User: The target is a four helix bundle protein from a Planctomycetota bacterium.

Target sequence: MASDGFRGLMVWQRSMDAAELVHSLSRSFPKDELYGMVSQLRRASTSVPMNIAEGYKRRRYKKDYVKFLIMAHGSEAEMETALELCVRFKYVDAERGSKLIAEYDEIGRMLSSLIDKIDGA

Starting nanobody, numbered sequentially: QVQLQESGGGLVQAGGSLRLSCAASGYTSGITYMGWYRQAPGKEREFVAAIIRSGIISYADSVKGRFTISRDNAKNTVYLQMNSLKPEDTAVYYCAAFLPGRLDEDYWGQGTQVTVSS

Predicted starting complex, target first:
Amino acid sequence: MASDGFRGLMVWQRSMDAAELVHSLSRSFPKDELYGMVSQLRRASTSVPMNIAEGYKRRRYKKDYVKFLIMAHGSEAEMETALELCVRFKYVDAERGSKLIAEYDEIGRMLSSLIDKIDGA
Amino acid sequence: QVQLQESGGGLVQAGGSLRLSCAASGYTSGITYMGWYRQAPGKEREFVAAIIRSGIISYADSVKGRFTISRDNAKNTVYLQMNSLKPEDTAVYYCAAFLPGRLDEDYWGQGTQVTVSS
């Protein structure tokens, strides 16, 4: 229990929920995207919470924590771009796409704030 | 709590224009998405346009090229400029705001009537 405190981080919880939505959403994508867009979305979306968790477990070393949070932030940005493409390709309707992009934008803001807090301390 | 107030609706002749406003008050710093929806008599509510915090804009296909969503950050207000209006645009227009999270926590205005006469 004490060693798994990253589950208490709101940014981790939200990124886990967002990854679940991405997985569900991508089930309806064209079959020829299985090893293209579907694969990329699922990899990037799962990378966000995984990097948060790994950074947290290494947080004794501030540089390690920040390093993994920056990697999570990079994957979050990849998700925003990929979702915009999915809307343009008509794999996702404009409403659902914009709400999910807004969620990833907020996750990115939370990551940036957390990084700043660690670096600025 | 977020409170949303629409204004700018009314009667306009086909081909005309209207500008809707939606002013947000209360806990506005958490809003990541503001959007316009509409509901015609006997139909389900449908998405019209949205703008997210980063500035990305989305439109329904039925209004693309005719409607423009914009934002005034200083006033926490979102606008919908509606040009080349058609009778099928007749509906109650609702403003909505989304706070991020696992659950949909949408806030809605009371609606403003737009009527387009031929």
């Amino acid at each position: 229990m004490a060693s798994d405190g990253f589950r208490g981080l709101m940014v981790w919880q939200r990124s886990m929920d967002a990854a679940e939505l991405v997985h569900s959403l991508s089930r309806s994508f064209p079959k020829d995207e299985l090893y293209g867009m579907v694969s990329q979305l699922r990899r990037a979306s799962t990378s966000v919470p995984m990097n948060i968790a790994e950074g947290y477990k290494r947080r004794r070393y501030k540089k390690d924590y920040v390093k993994f949070l920056i990697m999570a932030h990079g994957s979050e940005a990849e998700m925003e771009t990929a979702l915009e493409l999915c809307v343009r390709f008509k794999y996702v309707d404009a409403e659902r796409g914009s709400k999910l992009i807004a969620e990833y934008d907020e996750i990115g803001r939370m990551l940036s704030s957390l990084i700043d807090k660690i670096d600025g301390a | 709590q977020v409170q949303l107030q629409e204004s700018g609706g009314g009667l306009v002749q086909a081909g005309g224009s209207l500008r809707l406003s939606c002013a947000a008050s209360g806990y506005t710093s958490g809003i990541t998405y503001m959007g316009w929806y509409r509901q015609a008599p006997g139909k389900e509510r449908e998405f019209v346009a949205a703008i997210i915090r980063s500035g990305i804009i989305s439109y329904a296909d039925s209004v693309k090229g005719r409607f423009t969503i914009s934002r005034d950050n200083a006033k926490n207000t979102v606008y919908l400029q509606m040009n080349s209006l058609k009778p099928e645009d007749t509906a109650v227009y609702y403003c909505a705001a989304f706070l991020p999270g696992r659950l949909d926590e949408d806030y809605w205005g009371q609606g403003t009537q737009v009527t387009v006469s031929s």

None of these binders has been made or tested; structures and outcomes alike are predictions.

The binder's Ile56, in CDR2, grazes target Glu84 and Ile101. Does Ile56 to Leu leave predicted binding unchanged?

Reply: No, predicted binding goes up. Leucine packs against target Ile101, probably because its branch sits farther out and reaches that hydrophobic side chain better. This design becomes the running best.

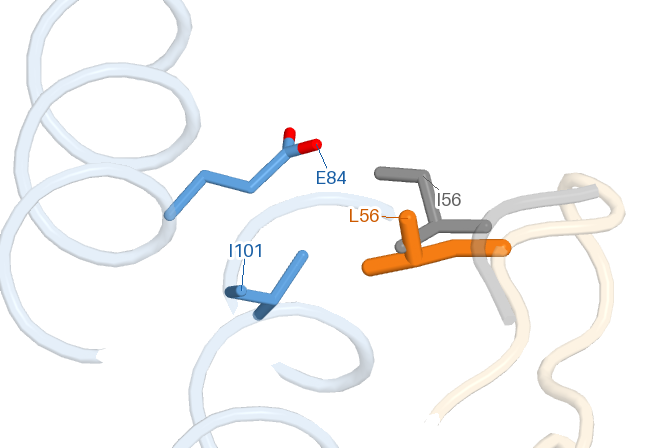
Ile56 to Leu beside target Glu84 and Ile101, with the old side chain gray, the new orange and target residues blue. Dashes in these pictures mark polar contacts in a single prediction; the description keeps to bonds found in a majority of the models.

User: CDR2's Ile52 rests on target Ser98, Ile101 and Ala102. Determine whether predicted binding rises after Ile52 to His.

Reply: No, it falls sharply in the prediction, and the binder cannot be placed with confidence. A polar ring may suit this largely nonpolar patch poorly.

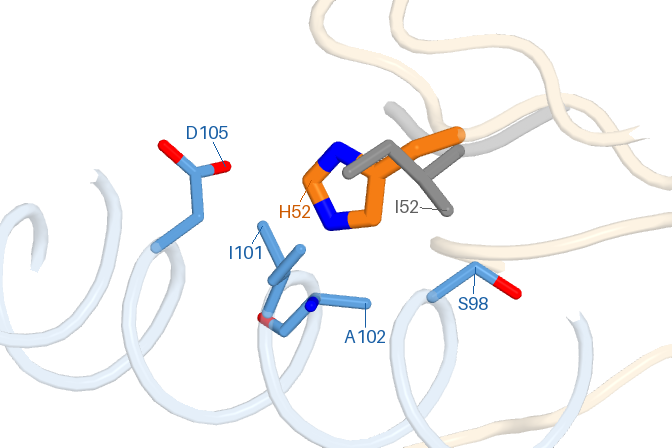
Ile52 to His, overlaid on the earlier pose, with target Ser98, Ile101, Ala102 and Asp105.

User: CDR3's Phe98 lies against target Lys99. Is predicted binding gained or reduced with Phe98 to Met?

Reply: Gained, by a large predicted margin. Methionine keeps that contact, while binder Leu103 now meets target Lys99 and binder Leu56 meets target Glu84. A flexible chain may let the loops settle better, despite bringing binder Asp106 near the like-charged target Glu95. The mutation joins Leu56 in the running best.

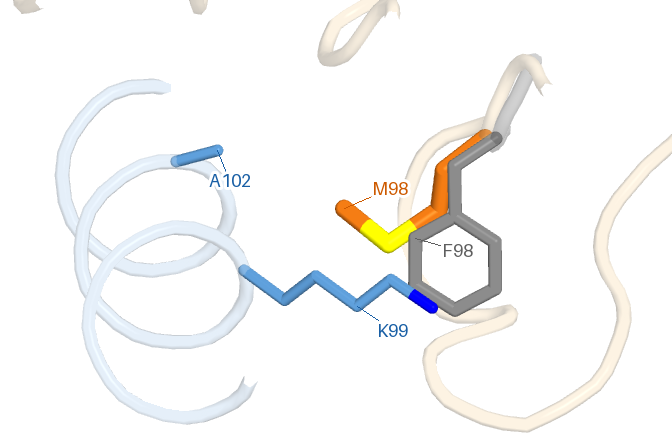
Phe98 to Met beside target Lys99 and Ala102.

User: CDR3's Gly101 makes a backbone hydrogen bond to target Glu103. Does Gly101 to Ile leave predicted binding unchanged?

Reply: No, predicted binding goes down. The bond disappears, isoleucine only brushes target Arg14, and binder Leu103 leaves target Lys99. The loop probably needs glycine's backbone freedom.

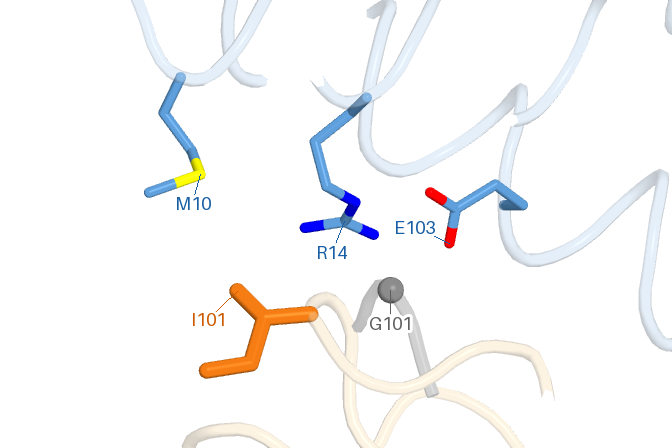
Gly101 to Ile beside target Met10, Arg14 and Glu103.

User: Binder Ile52 still covers target Ser98, Ile101 and Ala102. Determine whether predicted binding rises after Ile52 to Gly.

Reply: No, the predicted fall is steep. Glycine makes no lasting contact and likely leaves the patch uncovered. A new hydrogen bond from binder Tyr37 to target Lys99 does not compensate.

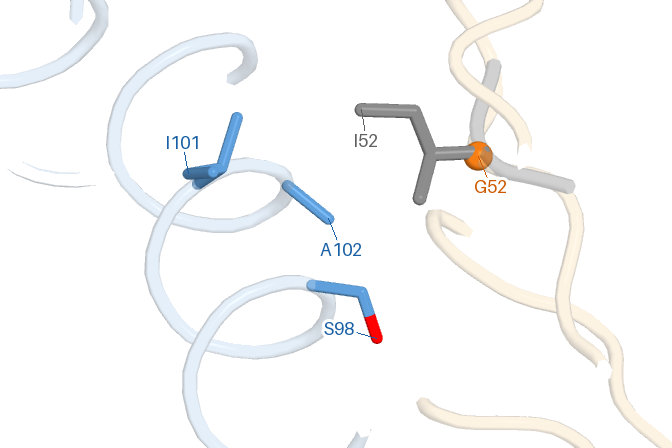
Ile52 to Gly beside target Ser98, Ile101 and Ala102.

User: At that same patch, is predicted binding gained or reduced with Ile52 to Gln?

Reply: Greatly reduced, as modelled. Glutamine packs on target Ile101 and Ala102 and hydrogen-bonds to the backbone of target Ser98 and Ala102, and binder Tyr37 again bonds to target Lys99. Together, the three substitutions suggest that this position needs nonpolar bulk, which hydrogen bonds do not replace.

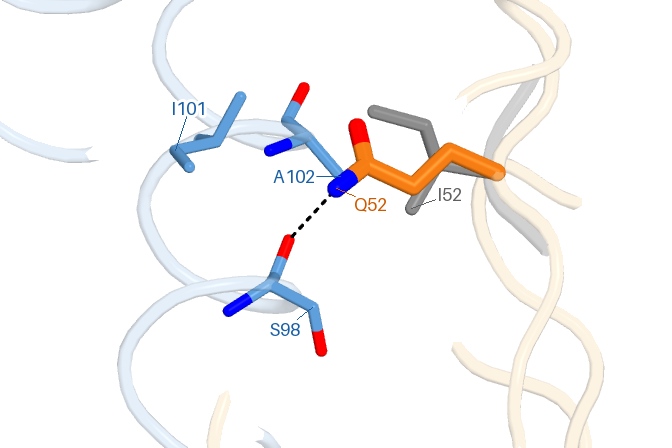
Ile52 to Gln beside target Ser98, Ile101 and Ala102.

User: CDR2's Ser58 lightly touches target Ala94 and Ser98. Does Ser58 to Thr leave predicted binding unchanged?

Reply: Yes, it is predicted to be about the same. Threonine sits more snugly on target Ser98, but one extra methyl apparently adds little. The running best keeps serine.

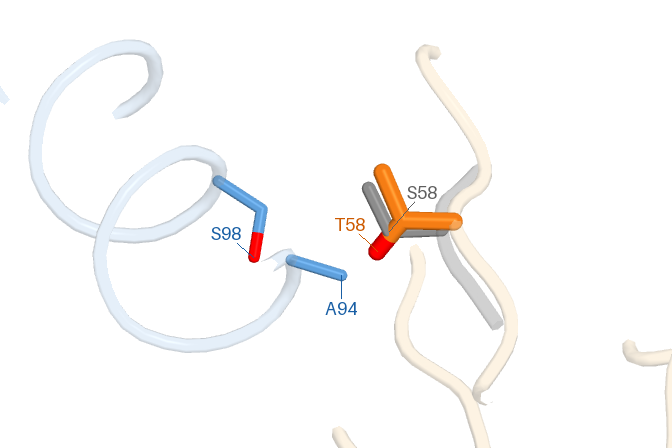
Ser58 to Thr beside target Ala94 and Ser98.

User: CDR1's Tyr33 leans on target Ser98 and Lys99. Determine whether predicted binding rises after Tyr33 to Trp.

Reply: No, predicted binding stays roughly flat. Tryptophan keeps both contacts, hydrogen-bonds to target Ser98 and reaches target Ala102, but binder Ile52 loses target Ser98. These changes may cancel, and tyrosine stays.

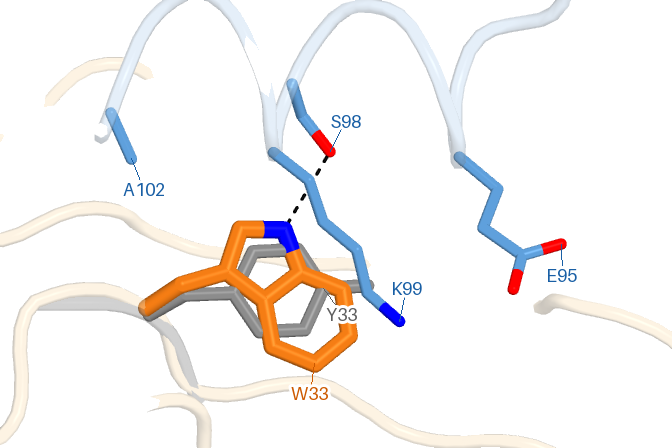
Tyr33 to Trp beside target Glu95, Ser98, Lys99 and Ala102.

User: CDR3's Pro100 sits against target Glu106. Is predicted binding gained or reduced with Pro100 to Tyr?

Reply: Reduced, in the prediction. Tyrosine touches target Glu106 and Arg14, and binder Arg53 also packs against that glutamate. The added contacts don't explain the loss; proline's rigidity may help shape the loop.

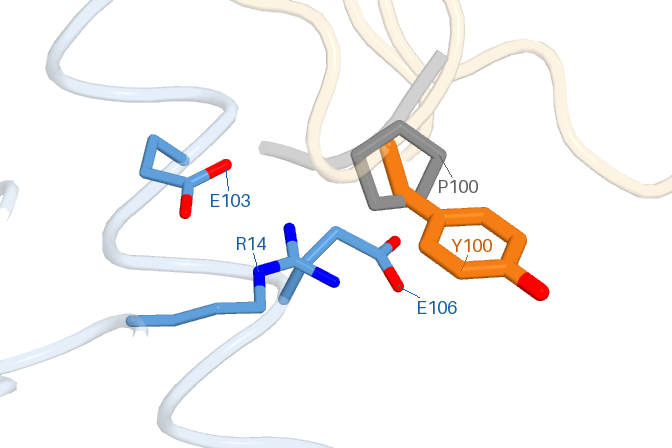
Pro100 to Tyr beside target Arg14, Glu103 and Glu106.

User: CDR2's Ser54 skims target Asp105 and Arg109. Does Ser54 to Asp leave predicted binding unchanged?

Reply: No, predicted binding goes down. Aspartate presses on target Asp105 and lies near target Glu80, so repulsion is a likely cause. Binder Leu56 also loses target Glu84.

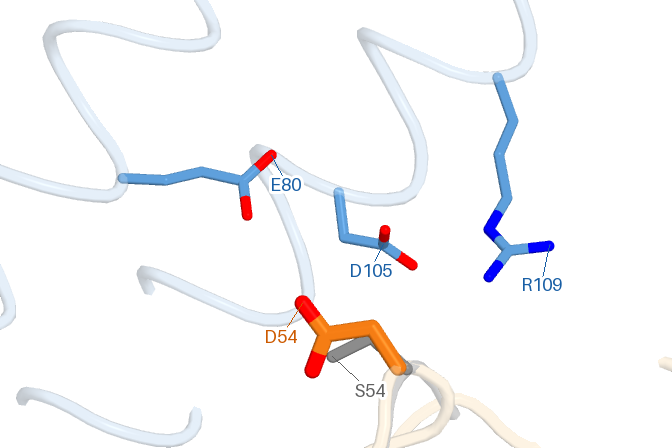
Ser54 to Asp beside target Glu80, Asp105 and Arg109.

User: CDR3's Leu103 nestles against target Leu21, Lys99 and Leu100. Determine whether predicted binding rises after Leu103 to Arg.

Reply: No, it is predicted to fall. Arginine finds no stable contact, probably because a positive charge suits two leucines and a lysine poorly. Binder Arg102 gains a salt bridge to target Asp17, but binder Gly101 loses its hydrogen bond and binder Leu56 leaves target Glu84.

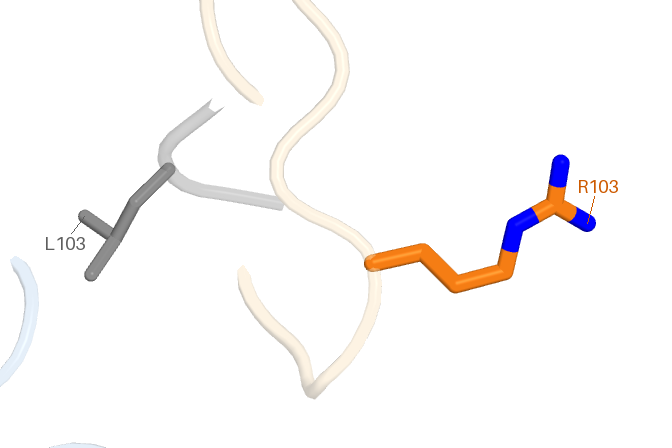
Leu103 to Arg, with the old binder overlaid on the new pose and no target residue close enough to draw.

User: Binder Ser54 still just reaches target Asp105 and Arg109. Is predicted binding gained or reduced with Ser54 to Tyr?

Reply: Heavily reduced, as computed, although tyrosine hydrogen-bonds to target Glu84 and packs on target Ile101 and Asp105. Those contacts don't account for the drop. Taken with aspartate, it suggests that this spot favors a small, neutral residue.

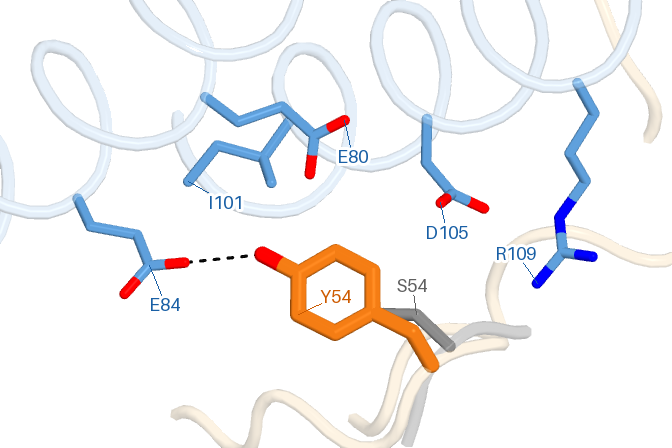
Ser54 to Tyr beside target Glu80, Glu84, Ile101, Asp105 and Arg109.

User: CDR2's Ala50 has only a glancing contact with target Ser98. Does Ala50 to Val leave predicted binding unchanged?

Reply: No, predicted binding goes far down. Valine touches that serine just as lightly, and binder Leu103 gains contact with target Glu103, so the contacts offer little explanation. Valine might crowd its neighbors within the binder.

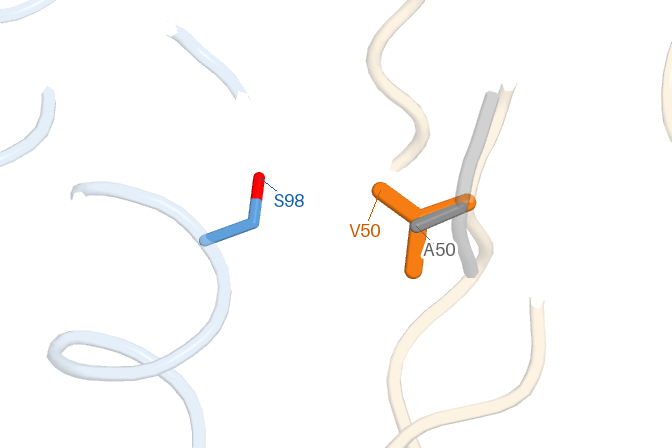
Ala50 to Val beside target Ser98.

User: Binder Leu103 still rests on target Leu21, Lys99 and Leu100. Determine whether predicted binding rises after Leu103 to Ile.

Reply: Yes, it is predicted to rise. Isoleucine packs on target Leu100 and Glu103, and binder Asp104 forms a salt bridge with target Arg96. Unlike arginine, it stays hydrophobic, and its different branching may reposition the loop for that bridge. The running best takes this mutation.

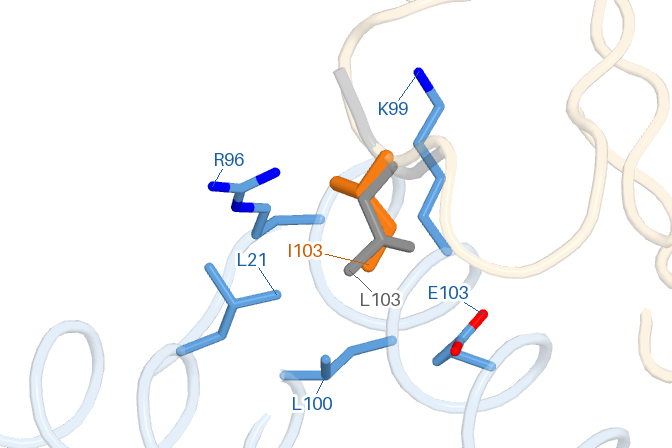
Leu103 to Ile beside target Leu21, Arg96, Lys99, Leu100 and Glu103.

User: CDR2's Ile57 has no persistent contact with the target. Is predicted binding gained or reduced with Ile57 to Pro?

Reply: Neither; the prediction is about unchanged. Proline also stays clear of the target, which probably explains the tolerance, though binder Ile52 loses target Ser98. The running best keeps Ile57.

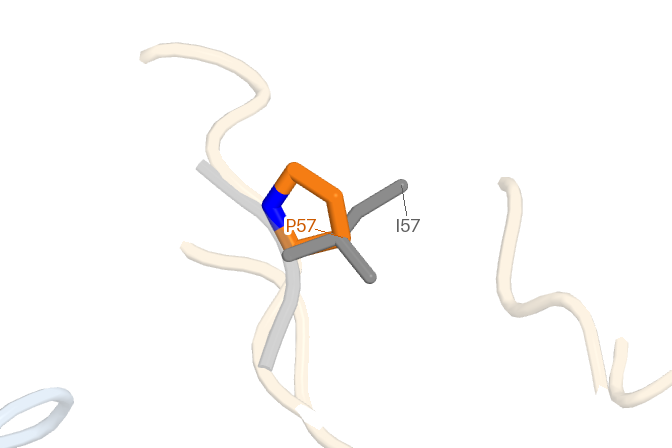
Ile57 to Pro, with no target residue close enough to draw.

User: CDR2's Arg53 forms a salt bridge with target Glu106 and lies against the like-charged target Arg109. Does Arg53 to Lys leave predicted binding unchanged?

Reply: No, predicted binding goes down. Lysine keeps the same contacts, so they don't reveal why. Arginine's flat guanidinium group may pair better with glutamate and stack better on another arginine.

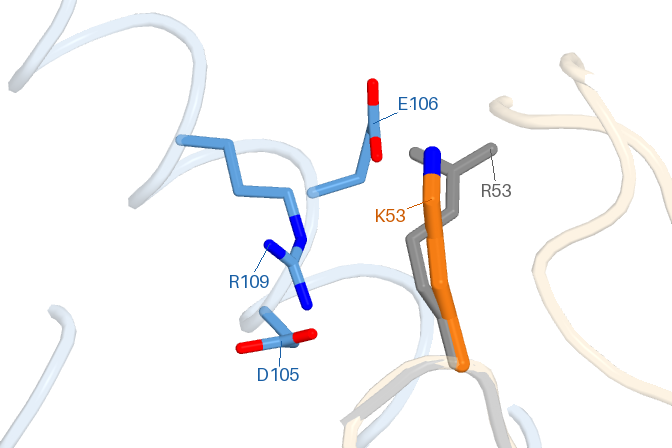
Arg53 to Lys beside target Asp105, Glu106 and Arg109.

User: Binder Tyr33 still leans on target Ser98 and Lys99. Determine whether predicted binding rises after Tyr33 to Leu.

Reply: No, it falls in the prediction. Leucine keeps both contacts and adds target Ala102, while binder Ile52 loses target Ser98. Tryptophan causes those shifts too without a predicted penalty, so the missing aromatic ring is the likelier cause.

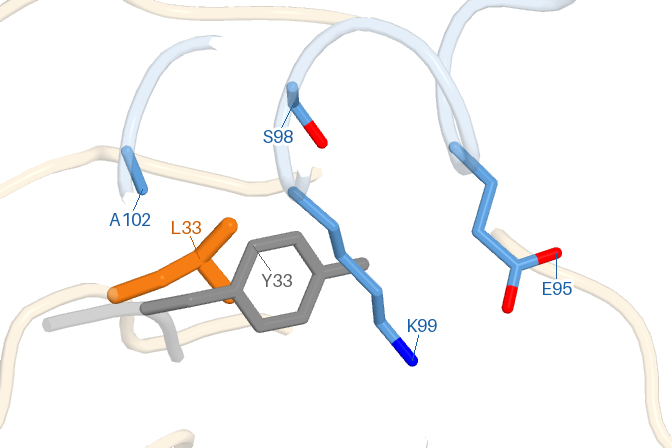
Tyr33 to Leu beside target Glu95, Ser98, Lys99 and Ala102.

User: Which design is best overall, and what does this target want?

Reply: The best combines Ile56 to Leu, Phe98 to Met and Leu103 to Ile. It is predicted to bind far better than the start, with a confidently modelled interface.

Final sequence: QVQLQESGGGLVQAGGSLRLSCAASGYTSGITYMGWYRQAPGKEREFVAAIIRSGLISYADSVKGRFTISRDNAKNTVYLQMNSLKPEDTAVYYCAAMLPGRIDEDYWGQGTQVTVSS

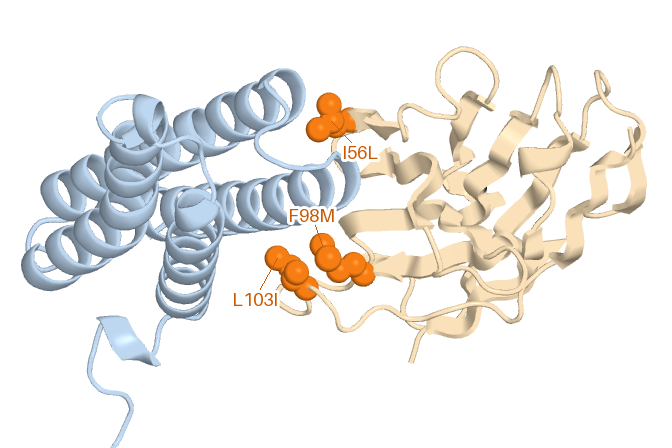
The final complex, with the target pale blue, the binder pale orange and side chains that differ from the start as orange spheres.

The predictions favor well-fitted nonpolar side chains along the target helix running from Ala94 to Arg109. Binder Ile52 and Leu56 cover target Ile101, flexible binder Met98 meets target Lys99, and binder Ile103 rests on target Leu100. Binder position 33 prefers an aromatic ring against target Ser98 and Lys99. Framework Tyr37 and Phe47 contact target Glu95, though neither is varied here.

Salt bridges surround this packing, joining binder Arg53, Asp61, Asp104 and Asp106 to target Glu106, Lys90, Arg96 and Lys99, respectively. On the binder, the predictions favor arginine over lysine at 53, small residues at 50 and 54, and keeping Pro100 and Gly101. They disfavor polar residues or glycine at 52, negative charge at 54 and positive charge at 103. Extra contacts alone do not reliably improve predicted binding.